# Designing a nanobody against CheD 2, mutation by mutation

A tyrosine sits between a hydrophobic helical patch and a cluster of charged residues on our target, the probable chemoreceptor glutamine deamidase CheD 2 from Anaeromyxobacter. The binder is a 125-residue nanobody. All structures and outcomes here are computed predictions, scored where the two proteins meet, and none is measured.

Target sequence: MSLVTVGIGDLAVTGDPRAVIVTHGLGSCIALVAWDPGLRVGGMLHFQLPASALSPERALDAPGTFADTGIPLLFHRLYARGCRKEALVVKAAGGGSFNDRGGAFDIGRRNHAAMWRILRHARVAVVAEDVGGSRSRTVRLFLDSGRVTVQSGDQVAPL

Starting nanobody: QVQLVESGGGSVQAGGSLRLSCAASGTTLILNLMGWFRQAPGKEREGVAALTTIGGKTYYADSVKGRFTVSLDNAKNTVYLQMNSLKPEDTALYYCAAGNLLADGALRPEEYDYWGQGTQVTVSA

Here is the predicted structure of the unmutated complex.
Amino acid sequence: MSLVTVGIGDLAVTGDPRAVIVTHGLGSCIALVAWDPGLRVGGMLHFQLPASALSPERALDAPGTFADTGIPLLFHRLYARGCRKEALVVKAAGGGSFNDRGGAFDIGRRNHAAMWRILRHARVAVVAEDVGGSRSRTVRLFLDSGRVTVQSGDQVAPL
Amino acid sequence: QVQLVESGGGSVQAGGSLRLSCAASGTTLILNLMGWFRQAPGKEREGVAALTTIGGKTYYADSVKGRFTVSLDNAKNTVYLQMNSLKPEDTALYYCAAGNLLADGALRPEEYDYWGQGTQVTVSA
Repeated sequence: MSLVTVGIGDLAVTGDPRAVIVTHGLGSCIALVAWDPGLRVGGMLHFQLPASALSPERALDAPGTFADTGIPLLFHRLYARGCRKEALVVKAAGGGSFNDRGGAFDIGRRNHAAMWRILRHARVAVVAEDVGGSRSRTVRLFLDSGRVTVQSGDQVAPL
Repeated sequence: QVQLVESGGGSVQAGGSLRLSCAASGTTLILNLMGWFRQAPGKEREGVAALTTIGGKTYYADSVKGRFTVSLDNAKNTVYLQMNSLKPEDTALYYCAAGNLLADGALRPEEYDYWGQGTQVTVSA
């Protein structure tokens, strides 16, 4: 088993059947997972913020930080491996709310809305979500099967 | 609304060069894929070159690889197609197009939502 760790604003794509892609500490951030069952290629993005306009220089240096730059980068890296958009199984987790002083500061909700807007416009379905709430999440993609798990505290559930 | 305006077409002798420009306006920052297509009389529209505005990945048809270069000027919101070593078979109406953030098949016209009016390129022997 080979662990591939994805940090905040980072992404990974691999076809190694021994790999497990993992990201930890999802608060208001979202992990977006895509899997091609035919090619057995998968990827994970951990984005932190909804829009690159918030910091254009960071978008150039670390495009995975934002939904609107990171999500396209994830999909195009999968396409570079031969994946087709319609074959990808897409799942998401995270987007929690931890300091609700009002909706305008709810980054988790804004991240989820931005992801939804991008994917819906591109006609990409999300087949499973574990979003919202107020708990921290760890997400794993197992490349031997395409199985995705979400861990919160001592509970681990399939996604 | 996204609007695309091509310029730079014209007539040139074989072996010559032209640079096409595509000025984009409207909500262009949400679009990730910009492409150049061409259509010769009696033929179907074909993809020529494309680039992702995020990540900078470029794509070329085999028939133009090594001769054409697609590039982006973010400051001017303009996409360019540098066409070198032109051949008579490059004669066509050239279109700029913009696709959605997650378009795949970068040279497939079906992945593009917005199209310019086209600019004619004529290459004489």

Numbering is sequential along each chain, with no antibody scheme applied. Each candidate is made from the baseline, the best design so far, and compared with it. The nanobody's binding loops are CDR1, CDR2 and CDR3.

## L101F

In CDR3, Leu101 packs against the target's Pro72 and Ile118. How does an aromatic ring fare in its place?

Result: The candidate is inferior by the score, so the baseline stands. It has no reliable pose from which to read contacts. A rigid ring may fit this helical surface less well than leucine.

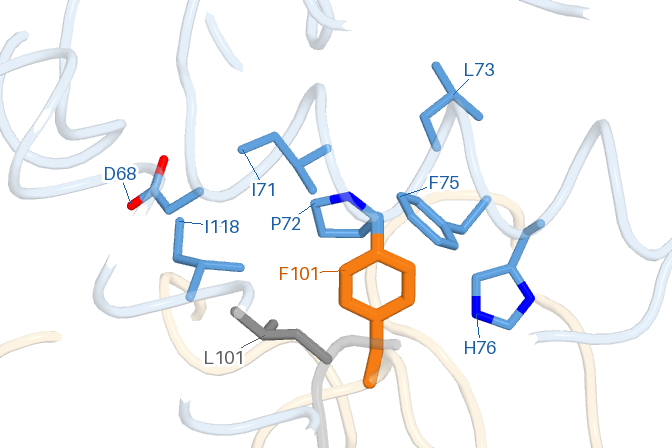
L101F near target Pro72 and Ile118, with the old side chain gray, the new one orange and target residues blue. Only one of the repeated predictions is pictured each time, with dashes for its possible hydrogen bonds; the text follows the consensus of the predictions, so the two can differ.

## N100L, L101M and L102I

Asn100 rests on the target's Ala122, and Leu101 on Pro72 and Ile118. Leu102 contacts target Ile71, Pro72, Phe75, Ile118 and Ala122, and its backbone hydrogen-bonds to Tyr79. What follows from reshaping all three with hydrophobic side chains?

Result: By the score, this combination is inferior, and its placement is uncertain. Shape may matter as much as hydrophobicity, though no single mutation can be blamed.

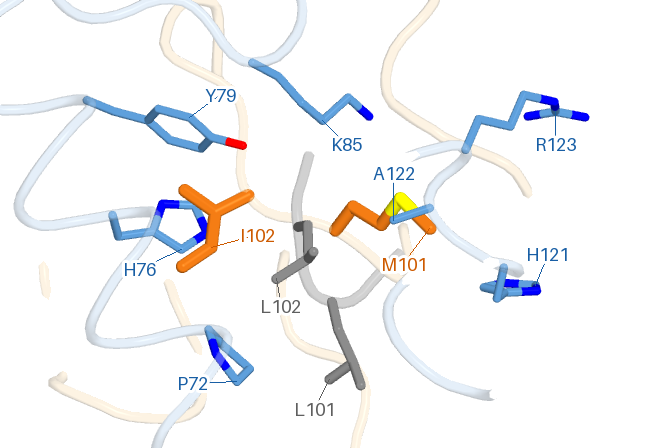
L102I and L101M, laid onto the baseline pose, near target Pro72, Tyr79 and Ala122.

## D104G

Asp104 in CDR3 packs on the target's Tyr79, forms a salt bridge with Arg84 and hydrogen-bonds to the backbone of Lys85. It also lies near the like-charged Glu86. What does removing its side chain do?

Result: Glycine is inferior by the score and yields no dependable pose. The aspartate's favorable contacts probably outweigh any repulsion from Glu86.

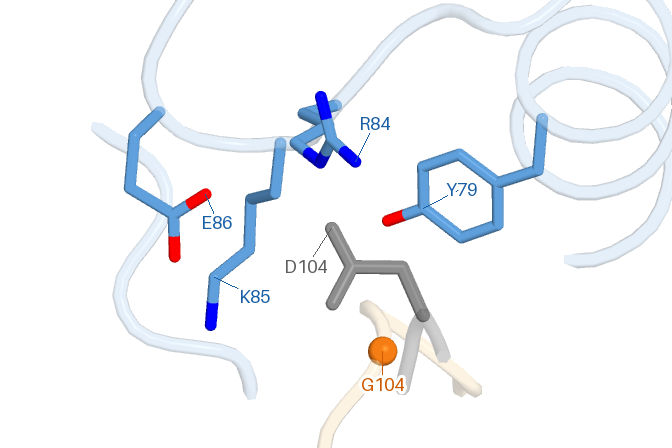
D104G beside target Tyr79, Arg84, Lys85 and Glu86.

## N100F

The small, polar Asn100 packs against target Ala122. How does a large nonpolar side chain compare?

Result: The score marks phenylalanine as inferior, and the model cannot place the nanobody with confidence. This spot may prefer something compact and polar.

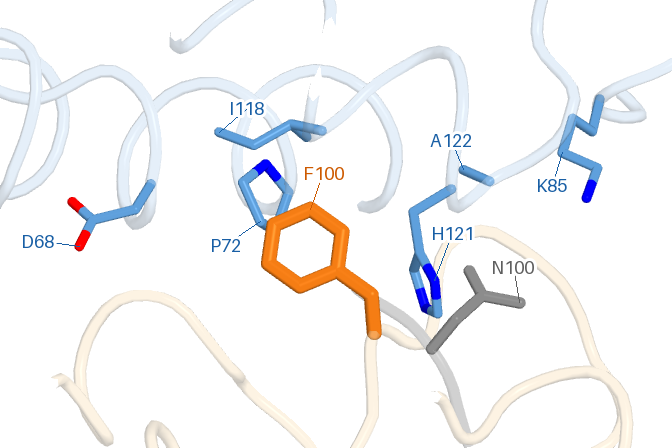
N100F near target Ile118, His121 and Ala122.

## N100L, L101F and L102F

Asn100, Leu101 and Leu102 together cover the target's patch from Ile71 and Pro72 across to Ile118 and Ala122. What happens with a leucine and two rings there?

Result: This candidate is inferior by the score, with no settled pose. Crowding is plausible, but L101F was inferior alone, so the other mutations' effects are unknown.

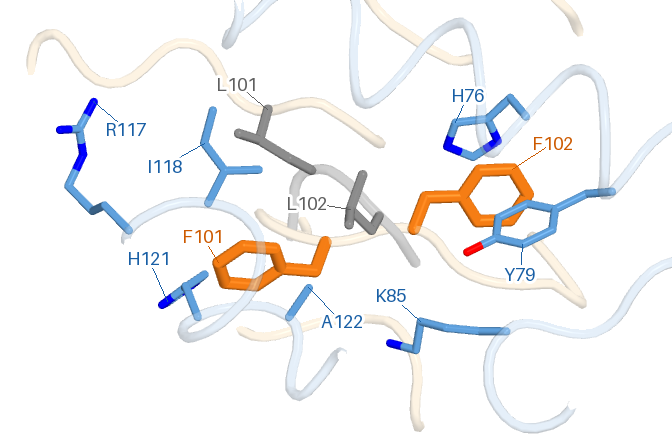
L102F and L101F, laid onto the baseline pose, near target Tyr79, Ile118 and Ala122.

## D113M

Asp113 in CDR3 only grazes the target's His121. What comes of trading its charge for a flexible, nonpolar chain?

Result: Methionine proves inferior by the score, and the docking is unreliable. So faint an original contact does little to explain this.

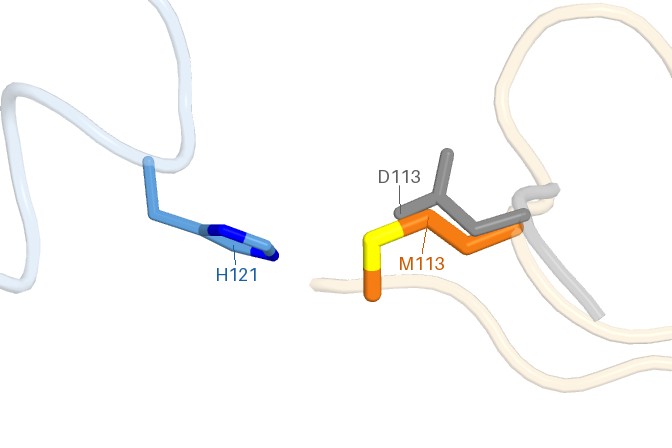
D113M, laid onto the baseline pose, beside target His121.

## L33A

Leu33 in CDR1 has no lasting contact with the target. Does shortening it matter?

Result: By the score, alanine is inferior, leaving no trustworthy pose. Contacts cannot account for this. Leu33 may support the binding loops, or the starting pose may simply be easy to upset.

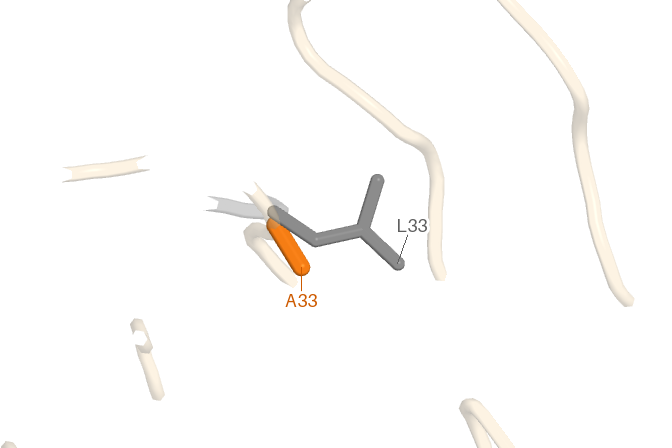
L33A, with no target residue close enough to draw.

## I54R, N100V and L102R

Ile54 in CDR2 packs on target Thr69, Asn100 on Ala122, and Leu102 on the hydrophobic patch around Phe75. How do two arginines and a valine compare?

Result: The trio is inferior by the score and cannot be positioned reliably. Burying a charge at 102 would probably be costly, although that mutation is not isolated here.

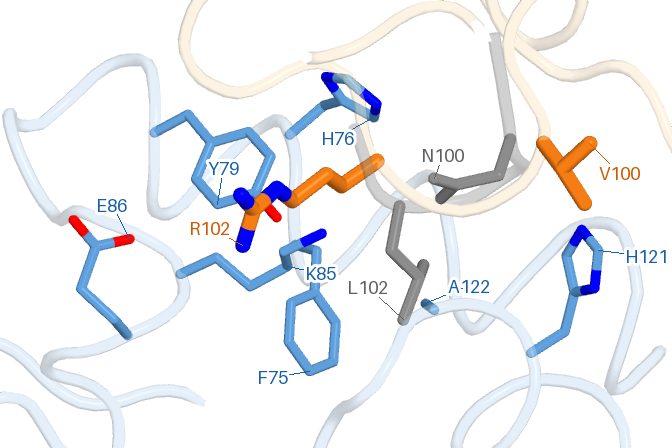
L102R and N100V, laid onto the baseline pose, near target Phe75, Tyr79 and Ala122.

## E111H

Glu111 in CDR3 forms a salt bridge with the target's Lys85. What does a mostly neutral histidine do there?

Result: The score ranks it inferior, and its pose is in doubt. The starting design may lean on this charge pair.

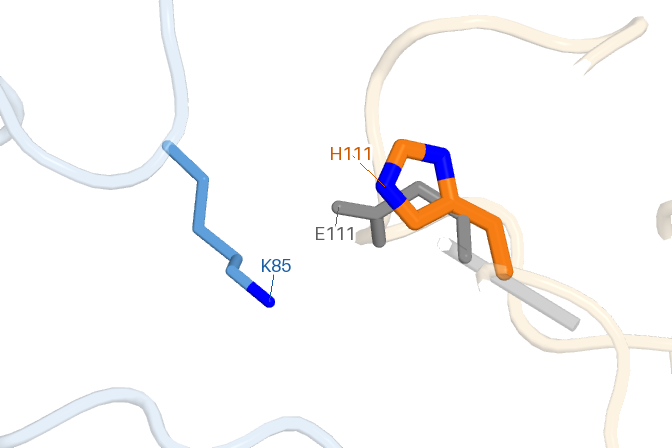
E111H beside target Lys85.

## L101W

Leu101 lies against target Pro72 and Ile118. How does tryptophan, the largest side chain, fare?

Result: Tryptophan is inferior by the score, with no convincing placement. Together with L101F, this suggests that aromatic bulk fits poorly here.

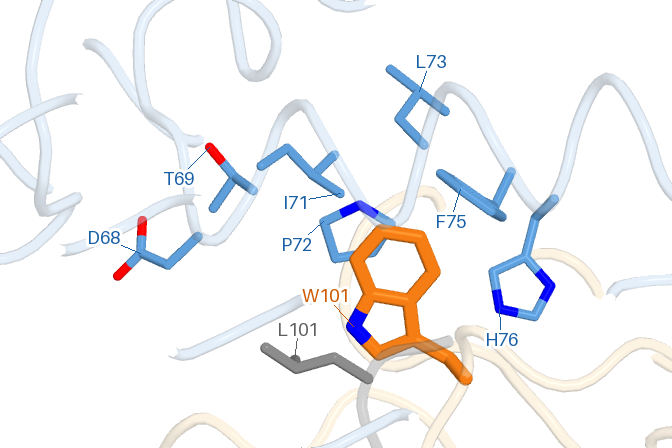
L101W, laid onto the baseline pose, near target Pro72, Phe75 and His76.

## D104R

Asp104 touches target Tyr79 and Lys85 and pairs with Arg84, while Glu86 sits nearby. What does reversing its charge do?

Result: Arginine comes out inferior by the score, and no firm pose emerges. Like glycine, it removes the carboxylate, which is probably what Arg84 and the Lys85 backbone favor.

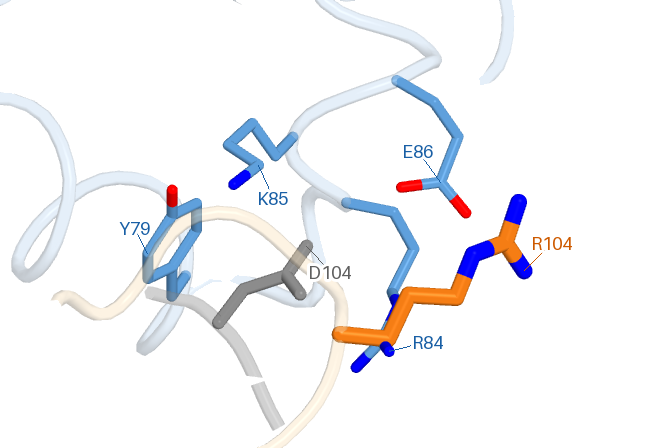
D104R among target Tyr79, Arg84, Lys85 and Glu86.

## N32F

Asn32 in CDR1 packs on the target's Pro72 and hydrogen-bonds to His76. What follows when a nonpolar ring replaces its amide?

Result: The candidate is far superior by the score, and N32F enters the baseline. Phe32 itself makes no consistent target contact. Elsewhere, the nanobody's Leu31 now packs on Asp68, Tyr59 hydrogen-bonds to His76, and Asn100 hydrogen-bonds to His121. The gain probably comes from a reseating of the loops. Glu111 loses its salt bridge with Lys85, so that pair appears dispensable in this arrangement.

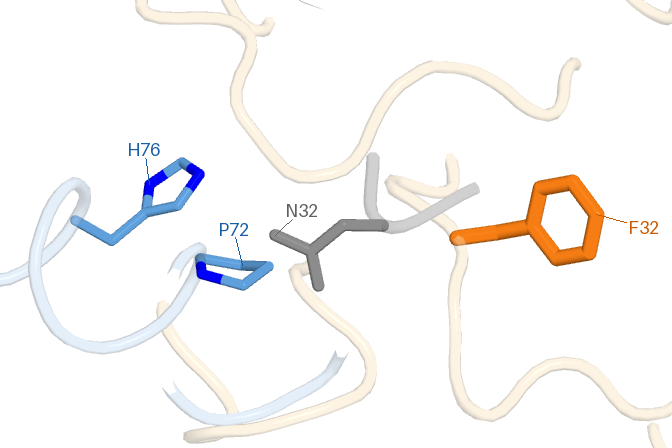
N32F near target Pro72 and His76.

## I30V

In the new baseline, Ile30 of CDR1 packs against target Leu60. Does one carbon fewer make a difference?

Result: Valine is superior by the score and is carried forward. It packs on target Asp68 and Thr69, while the nanobody's Phe32 settles against Pro72, Leu73 and His76. The nanobody gives up Leu31's contact with Asp68 and those of Thr52 and Tyr59 with His76. The smaller side chain may let CDR1 shift and bring its ring onto the helix.

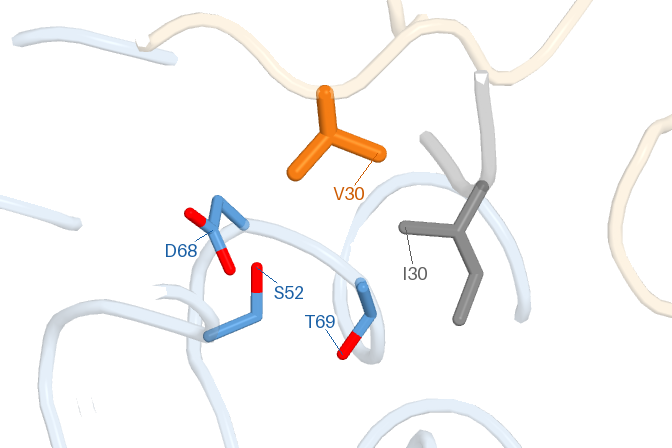
I30V near target Ser52, Asp68 and Thr69, with the old binder laid onto the new pose.

## V30I, G55P and E110D

Val30 packs on target Asp68 and Thr69, whereas Gly55 in CDR2 and Glu110 in CDR3 have no regular target contact. What comes of restoring isoleucine, adding a proline and shortening the acid?

Result: By the score, the combination is superior, and all three mutations join the baseline. Pro55 packs on target Leu73 and His76, Ile30 just brushes Ala59, and Asp110 has no stable contact. The nanobody's Phe32 leaves the helix, Leu31 returns to Asp68, Ile54 gains Leu60, and Asn100 hydrogen-bonds to the His121 backbone. Proline may stiffen CDR2 while adding packing, but the credit belongs to the group.

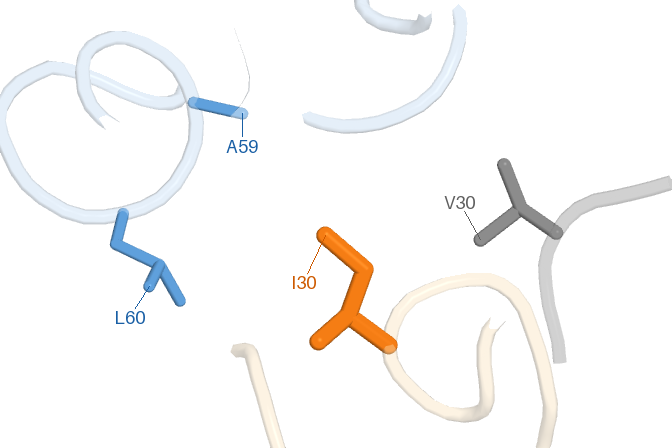
V30I near target Ala59 and Leu60, with the old binder laid onto the new pose.

## P55L

Pro55 sits against the target's Leu73 and His76. How does a longer, more flexible hydrophobic residue compare?

Result: Leucine is far inferior by the score, so proline stays. Leu55 keeps both contacts and adds Pro72, but the nanobody's Ile54 loses Pro63, and Asn100 loses its bond to the His121 backbone. Extra bulk or a looser loop may disturb the wider fit.

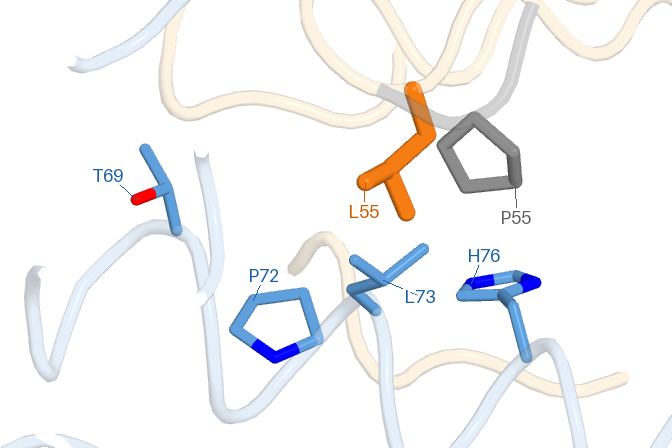
P55L near target Pro72, Leu73 and His76.

## L102W

Leu102 now packs on target Ile71, Pro72, Phe75 and Ala122, with its backbone bonded to Tyr79. What does tryptophan do in this space?

Result: The score finds it far inferior, and the model offers no credible pose. The space seems sized for leucine, which fits the inferior combinations containing isoleucine, phenylalanine or arginine here.

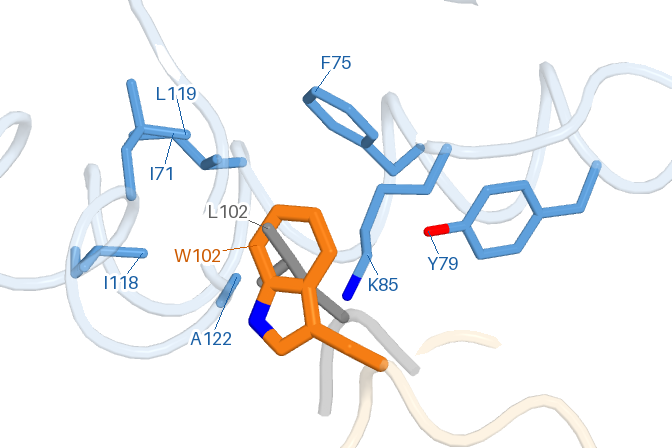
L102W among target Ile71, Phe75, Tyr79, Ile118 and Ala122.

## L31Q

Leu31 in CDR1 packs against the target's Asp68. How does a polar side chain fare beside this acid?

Result: Glutamine is far inferior by the score, and leucine remains. Gln31 does hydrogen-bond to Asp68, but a bond that competes with water may not repay the lost packing.

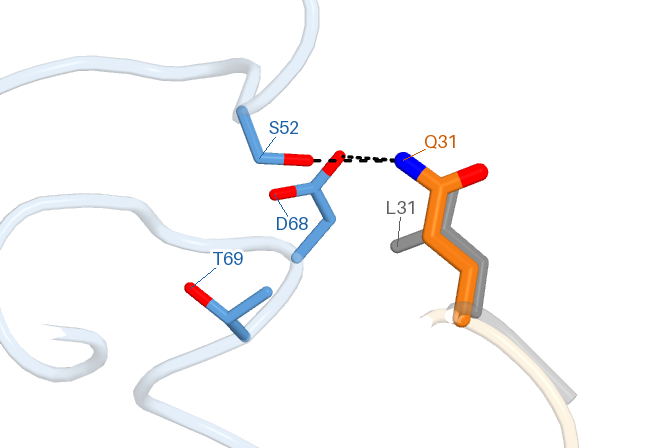
L31Q near target Ser52, Asp68 and Thr69.

## What this target wants

The best design comes from the V30I, G55P and E110D candidate. With position 30 back to isoleucine, it differs from the start by N32F, G55P and E110D. It is far superior to the start by the score, and its predicted interface is confident.

Final nanobody: QVQLVESGGGSVQAGGSLRLSCAASGTTLILFLMGWFRQAPGKEREGVAALTTIPGKTYYADSVKGRFTVSLDNAKNTVYLQMNSLKPEDTALYYCAAGNLLADGALRPDEYDYWGQGTQVTVSA

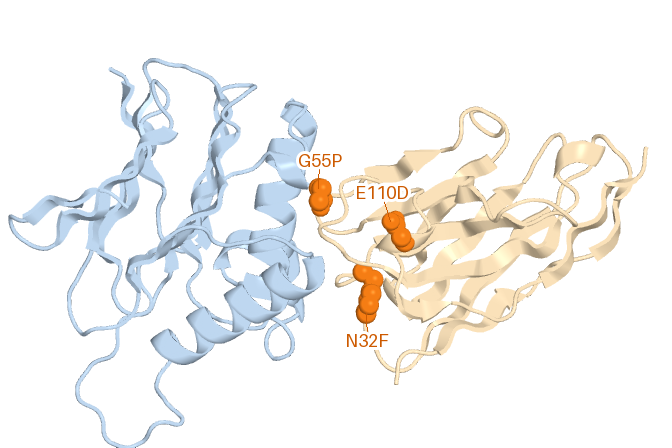
The final complex, with the target pale blue, the binder pale orange and side chains that differ from the start as orange spheres.

The predictions favor a CDR3 with two leucines on the target's helices. Leu102 covers Ile71, Pro72, Phe75 and Ala122, Leu101 rests on Pro72, and their backbones hydrogen-bond to Tyr79 and His76, respectively. Around them, the predictions favor polar partners: Asp104 for Arg84 and the Lys85 backbone, and Asn100 and Asp113 for His121.

In the other loops, the favored side chains are nonpolar: Leu31 against Asp68, Ile54 against Leu60, Pro63 and Thr69, and Pro55 against Leu73 and His76. Phe32 seems to help indirectly.

The predictions argue against aromatic bulk at 100 to 102, losing the acid at 104, glutamine at 31 and leucine at 55. They also caution against trimming Leu33, although mutations tried only on the starting design may partly reflect a fragile pose. Above all, they favor the fit of the whole interface over any one added contact.